# Reviewing a nanobody against a Xanthomonadales Tsi6 domain

One helical glutamate stood out in this site, with several CDR3 residues of the starting nanobody gathered around it. It lay on an acidic face of the target, a Tsi6 domain-containing protein from a Xanthomonadales bacterium. All structures and outcomes here were computed, and none was checked by experiment.

Target sequence: MCSWYIETRAEFFEVLDRAITQVQARCNAVPAQPMYRSILRQLQAMQAWTADGRTPLEAERDRIDIGLIAIREIDPQDDDDNADLHELLVQLGGYFEEWPDDETPIPEASETGSPGAD

Starting nanobody: QVQLVESGGGLVQAGGSLRLSCAASGRADKILTTGWFRQAPGKERESVAAIVTYDDRTHYADSVKGRFTISRDNSKNTVYLQMNSLKPEDTAVYYCAASFRPRGPSESDYKYWGQGTQVTVSS

That glutamate was target E98. Numbering is sequential along each chain and follows no antibody scheme. Each round mutated the best design so far and was compared with it. Mutated positions are always the nanobody's, and the residues they contact are the target's.

## Round 1: K111H

K111 in CDR3 only grazed target E98, yet the histidine variant was a poorer predicted binder. The model could not place it reliably. A mostly neutral histidine may have given up useful attraction to the acidic surface.

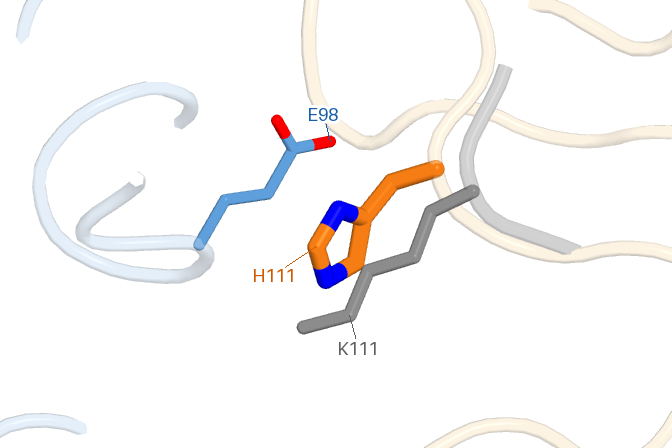
K111H near target E98, with the old side chain in gray, the new one in orange and target residues in blue. Dashes in these pictures mark polar contacts in a single prediction; the text follows the consensus of the predictions, so the two can differ.

## Round 2: P102A

P102 in CDR3 rested against target V90. Alanine was predicted to be tolerated, though it was not carried forward. It brushed Y5 and Q91, while nanobody R103 gained contact with Y5 and R101 lost its salt bridge to E98. The proline ring appeared dispensable here.

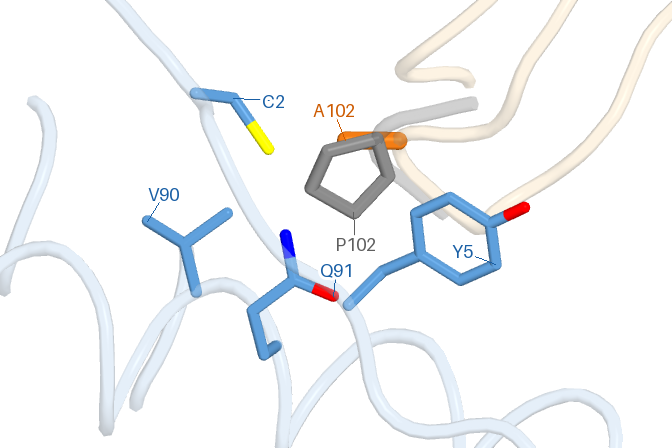
P102A with target C2, Y5, V90 and Q91.

## Round 3: R27N, V52L and R101Y

R27 in CDR1 formed salt bridges with target D62 and E97, and V52 in CDR2 had no lasting partner. R101 in CDR3 hydrogen-bonded to the I6 backbone, lay against G94, Y95 and E98, and paired with E98's charge. The combination underperformed in silico and gave no dependable complex. Removing two arginines from an acidic interface was a plausible cause.

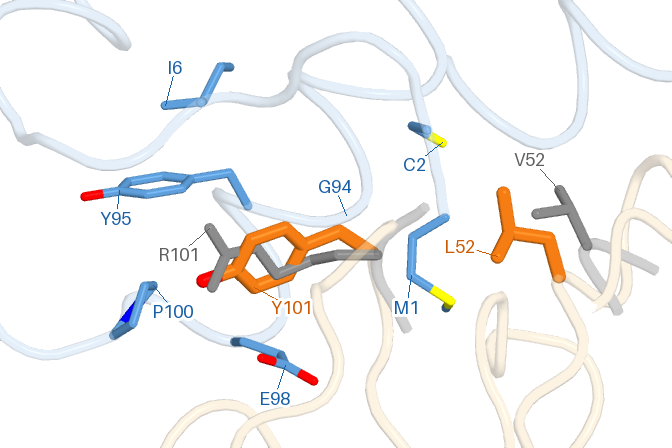
R101Y and V52L with target M1, C2, I6, Y95 and E98.

## Round 4: F100R

F100 in CDR3 lay against target E97 and E98, with a backbone hydrogen bond to E98. Arginine was predicted to be damaging and left the binding arrangement uncertain. Even beside glutamates, a positive charge apparently could not replace the ring's broad packing surface.

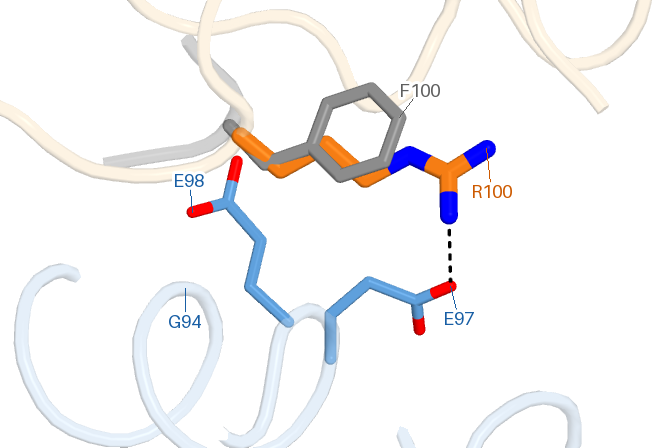
F100R with target G94, E97 and E98.

## Round 5: D29M, S99K and R101K

D29 in CDR1 skimmed target L68, S99 in CDR3 hydrogen-bonded to E98, and R101 spanned I6 and E98. This variant was less likely to bind, by the model, and had no convincing placement. Lysine may have been too long at 99 or lacked arginine's hydrogen-bonding geometry at 101, but the effects could not be separated.

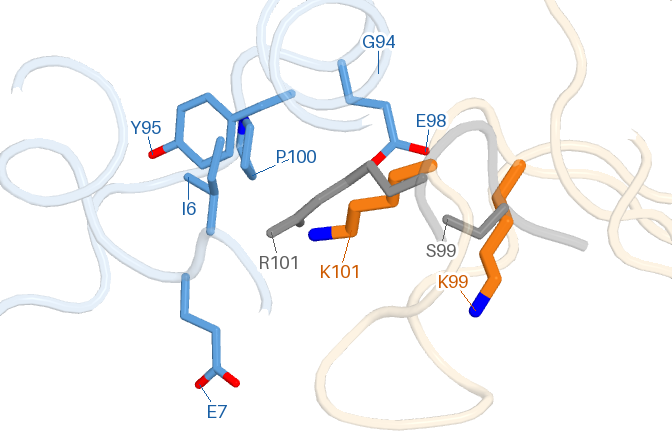
R101K and S99K with target I6, Y95 and E98.

## Round 6: T33I, Y54F and R101Y

T33 in CDR1 made no consistent contact. Y54 in CDR2 sat against target I71, H86 and V90 and hydrogen-bonded to E87, while R101 reached I6 and E98. The result was a far poorer predicted binder with no trustworthy structure. Losing Y54's hydroxyl and R101's charged head could each have contributed.

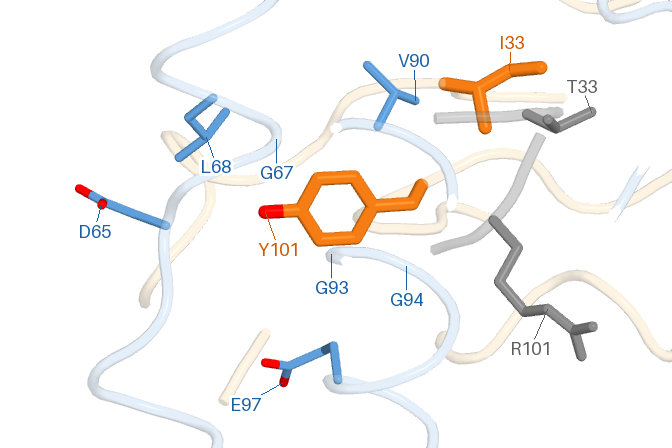
R101Y and T33I with target L68, V90, G94 and E97.

## Round 7: G104F

G104 in CDR3 lay at the fringe of target Y5. Phenylalanine left predicted binding about level and was not kept. The ring only glanced off C2 and Y5, probably burying little surface. Nanobody R103 again picked up Y5, and R101 again lost its E98 salt bridge.

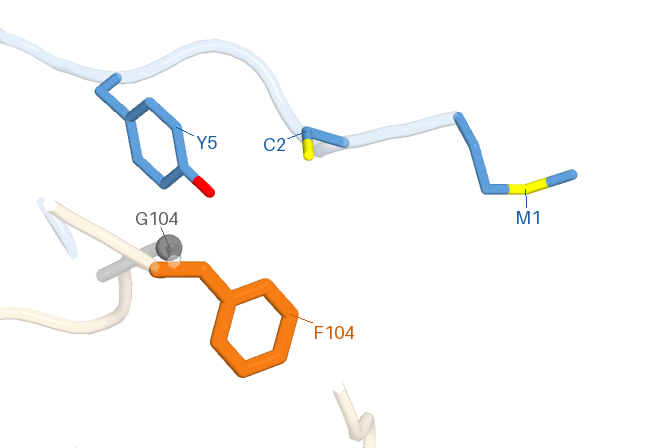
G104F with target M1, C2 and Y5.

## Round 8: S99T, R103V and D109Y

Within CDR3, S99 hydrogen-bonded to target E98, R103 formed a salt bridge with E7, and D109 had no regular partner. The triple mutant outperformed in silico by a wide margin and became the best design so far.

T99 kept the hydrogen bond, V103 settled against Y5, and Y109 met Y5 and E7, hydrogen-bonding to the latter. Nanobody A50 and H59 now contacted target M1, and T58 made a backbone-to-backbone hydrogen bond with it. R101 lost its G94 contact and E98 salt bridge. Nonpolar packing around Y5 may have helped seat the target's N-terminus against CDR2.

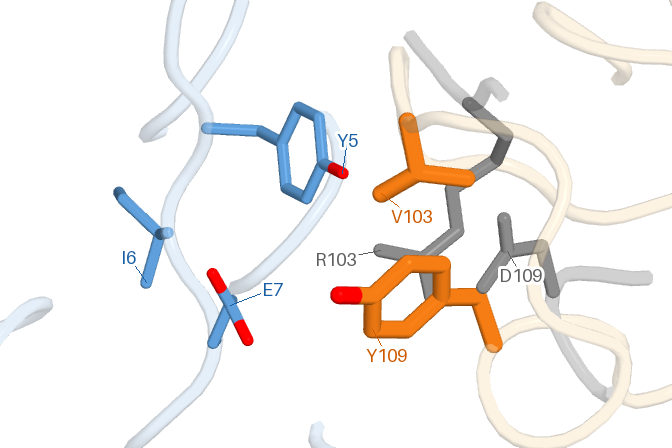
R103V and D109Y with target Y5, I6 and E7.

## Round 9: T99K, R101Y and Y112V

T99 hydrogen-bonded to target E98, and nearby Y112 touched it lightly. R101 held the I6 backbone and lay along Y95, E98 and P100. Changing all three was predicted to be severely damaging, and no credible complex emerged. The disruption around E98 was probably too extensive.

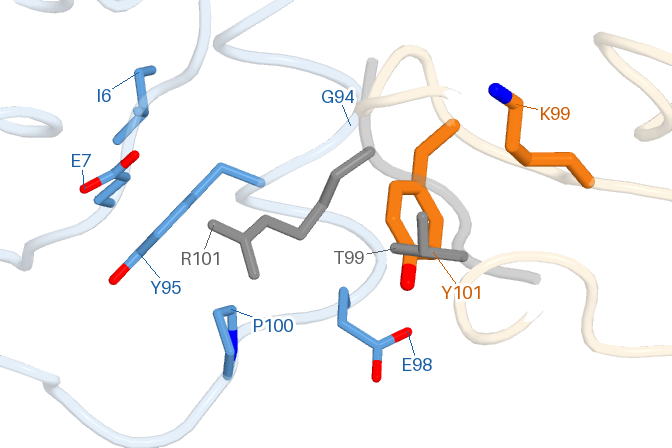
R101Y and T99K with target I6, Y95, E98 and P100.

## Round 10: R27D, T58R and S108N

R27 paired with target D62 and E97, T58 in CDR2 bonded to the M1 backbone, and S108 in CDR3 had no stable contact. By the model, the variant was less likely to bind. D27 and R58 made no lasting contacts, and N108 just reached target E103. Charge repulsion at 27 and the lost M1 bond were both reasonable explanations.

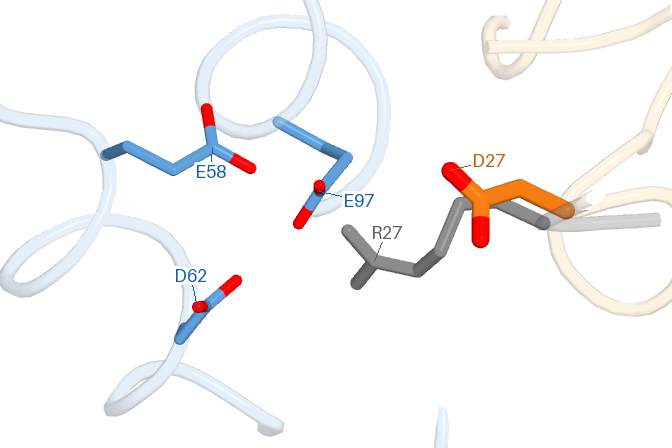
R27D with target E58, D62 and E97.

## Round 11: R101Y, G104V and Y109I

R101 linked target I6 to the E98 region, G104 brushed M1 and Y5, and Y109 engaged Y5 and E7. This set underperformed badly in silico. The nanobody moved, with Y101 against Q91 and G94, V104 disengaged and I109 still on Y5. New contacts formed with target E58, L68 and I71, but nanobody K30 lost its E97 salt bridge, A50 left M1 and Y54 left V90. Losing R101's anchor may have allowed the drift.

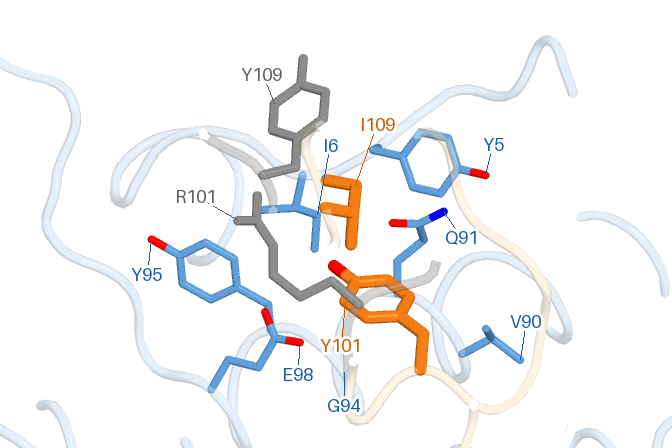
R101Y and Y109I with target Y5, I6, Q91 and G94.

## Round 12: Y109L

Y109 lay against target Y5 and E7 and hydrogen-bonded to E7. Leucine was predicted to be advantageous and was carried forward. It contacted only Y5, suggesting that nonpolar fit there mattered more than the E7 bond, although the contacts alone did not explain the gain.

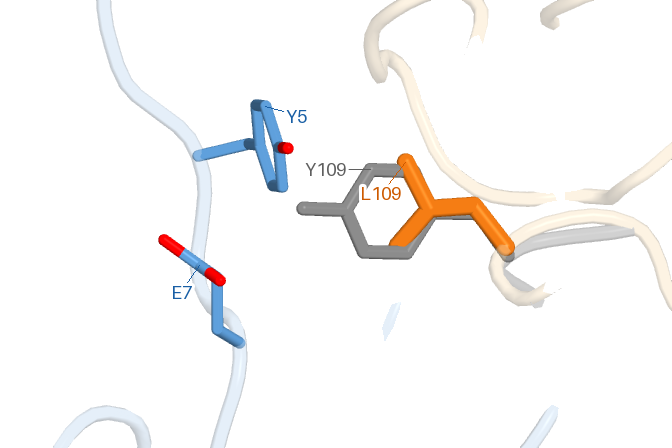
Y109L with target Y5 and E7.

## Round 13: V103R

V103 rested on target Y5. Restoring the original arginine made a much poorer predicted binder. The E7 salt bridge returned, but the nanobody repositioned: R101 regained G94, while A50, V52 and T58 all lost M1. This single mutation suggested that valine helped hold the arrangement in which CDR2 met the N-terminus.

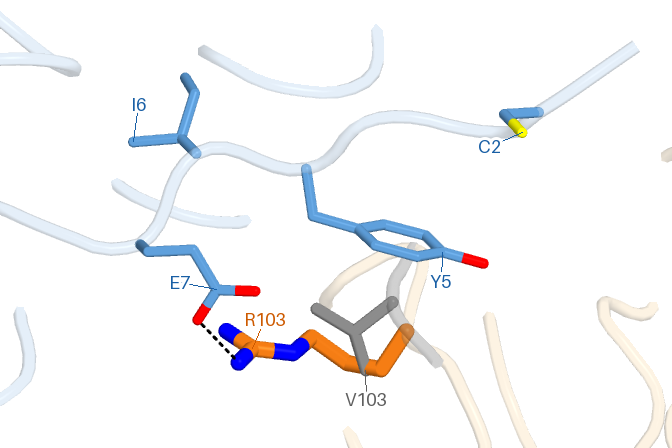
V103R with target C2, Y5, I6 and E7.

## Round 14: R27K, V52L and H59F

R27 formed salt bridges with target D62 and E97, while V52 and H59 both contacted M1. The new variant was more likely to bind, by the model, and became the best design so far. K27 added E58 to its partners, L52 reached both M1 and C2, and F59 stayed on M1, although nanobody R57 lost contact with it. Wider charge pairing and a more hydrophobic seat for methionine may both have helped.

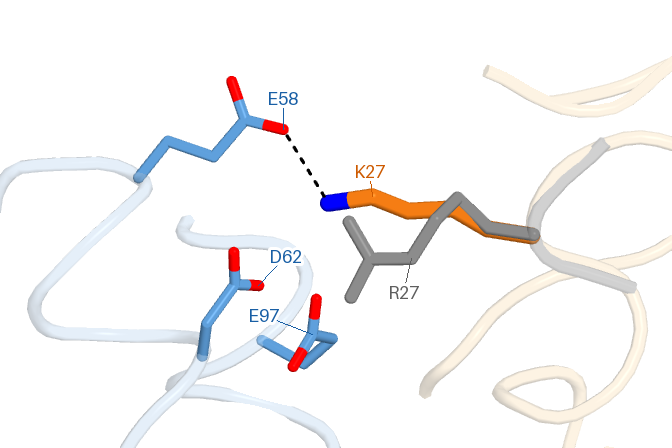
R27K with target E58, D62 and E97.

## Round 15: Y54F, F59Y and T99M

Y54 lay against target I71 and V90, F59 against M1, and T99 hydrogen-bonded to E98. Together the mutations were predicted to be highly damaging, with no reliable placement. Methionine could not have supplied threonine's side-chain hydrogen bond, but either aromatic swap may also have hurt.

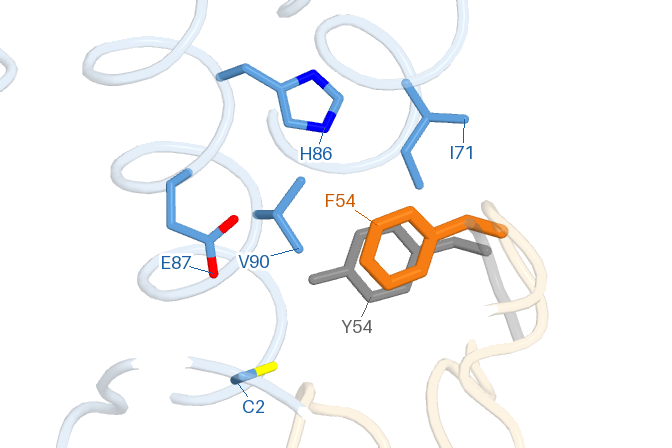
Y54F with target I71, H86, E87 and V90.

## Round 16: R101Y

R101 still bonded to the target's I6 backbone and ran alongside Y95, E98 and P100. Tyrosine alone made the design far less likely to bind, by the model, which found no convincing complex. Arginine's reach, charge and backbone bond probably acted together. This mutation might also account for much of the loss in earlier sets containing it.

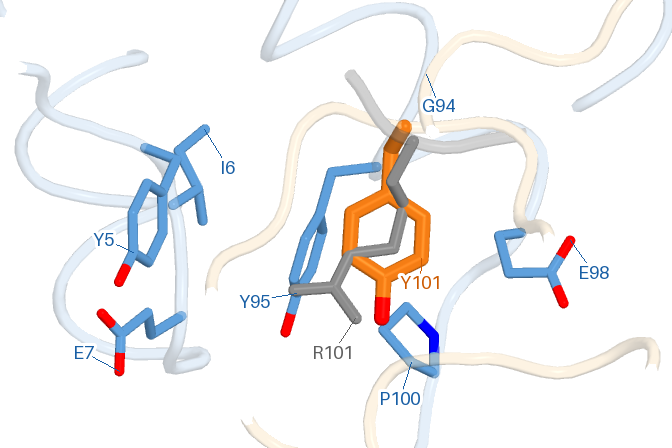
R101Y with target I6, Y95, E98 and P100.

## Round 17: K27R, L52F and T99S

K27 paired with target E58, D62 and E97, L52 contacted M1 and C2, and T99 hydrogen-bonded to E98. The variant underperformed sharply in silico. In an altered orientation, R27 kept only E97, F52 merely grazed Y5, and S99 retained its bond. R101 regained G94 and the E98 salt bridge but released I6, while A50 lost M1 and P102 lost a backbone bond to Q91. Since R27 and S99 had been accommodated earlier, crowding by F52 was a likely but untested cause.

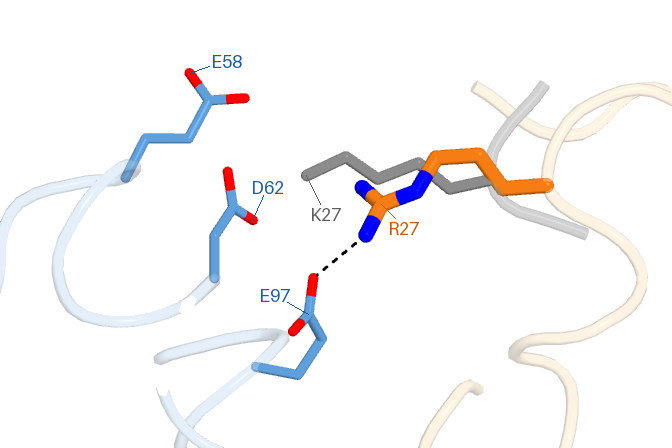
K27R with target E58, D62 and E97.

## The final design

The best design overall came from round 14 and carried R27K, V52L, H59F, S99T, R103V and D109L. It was a far better predicted binder than the start, with a confidently modelled interface.

Final nanobody: QVQLVESGGGLVQAGGSLRLSCAASGKADKILTTGWFRQAPGKERESVAAILTYDDRTFYADSVKGRFTISRDNSKNTVYLQMNSLKPEDTAVYYCAATFRPVGPSESLYKYWGQGTQVTVSS

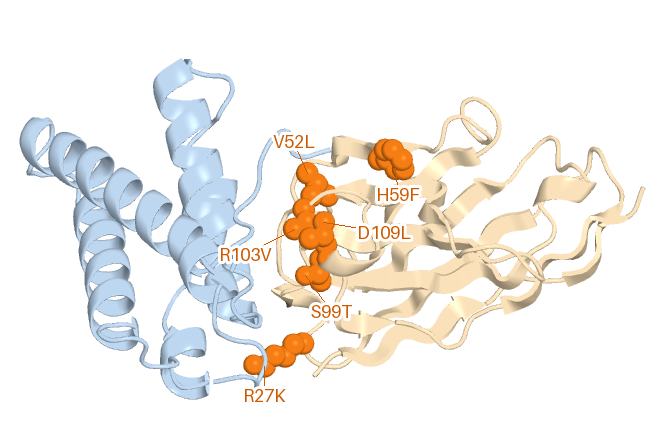
The final complex, with the target in pale blue, the nanobody in pale orange and the side chains changed from the start as orange spheres.

## What this target wants

The predictions favored a CDR3 built around target E98: arginine at 101 reaching the I6 backbone, phenylalanine at 100, lysine at 111 and a small hydroxyl side chain at 99. At target Y5 they favored aliphatic residues, valine at 103 and leucine at 109. Single mutations supported the choices at 100, 101, 103, 109 and 111.

On evidence from combined mutations, they also favored a hydrophobic seat for target M1 and C2, formed by nanobody A50, L52 and F59, and a positive residue at 27 facing E58, D62 and E97. Nanobody Y54 covered I71 and V90, and R57 paired with E87, though neither was tested alone.

The predictions argued against tyrosine at 101, arginine at 100 or 103 and, less directly, long side chains at 99, an acid at 27 or a ring at 52. Despite the acidic surface, they did not reward every salt bridge: those from R103 to E7 and from R101 to E98 were both absent from the best design.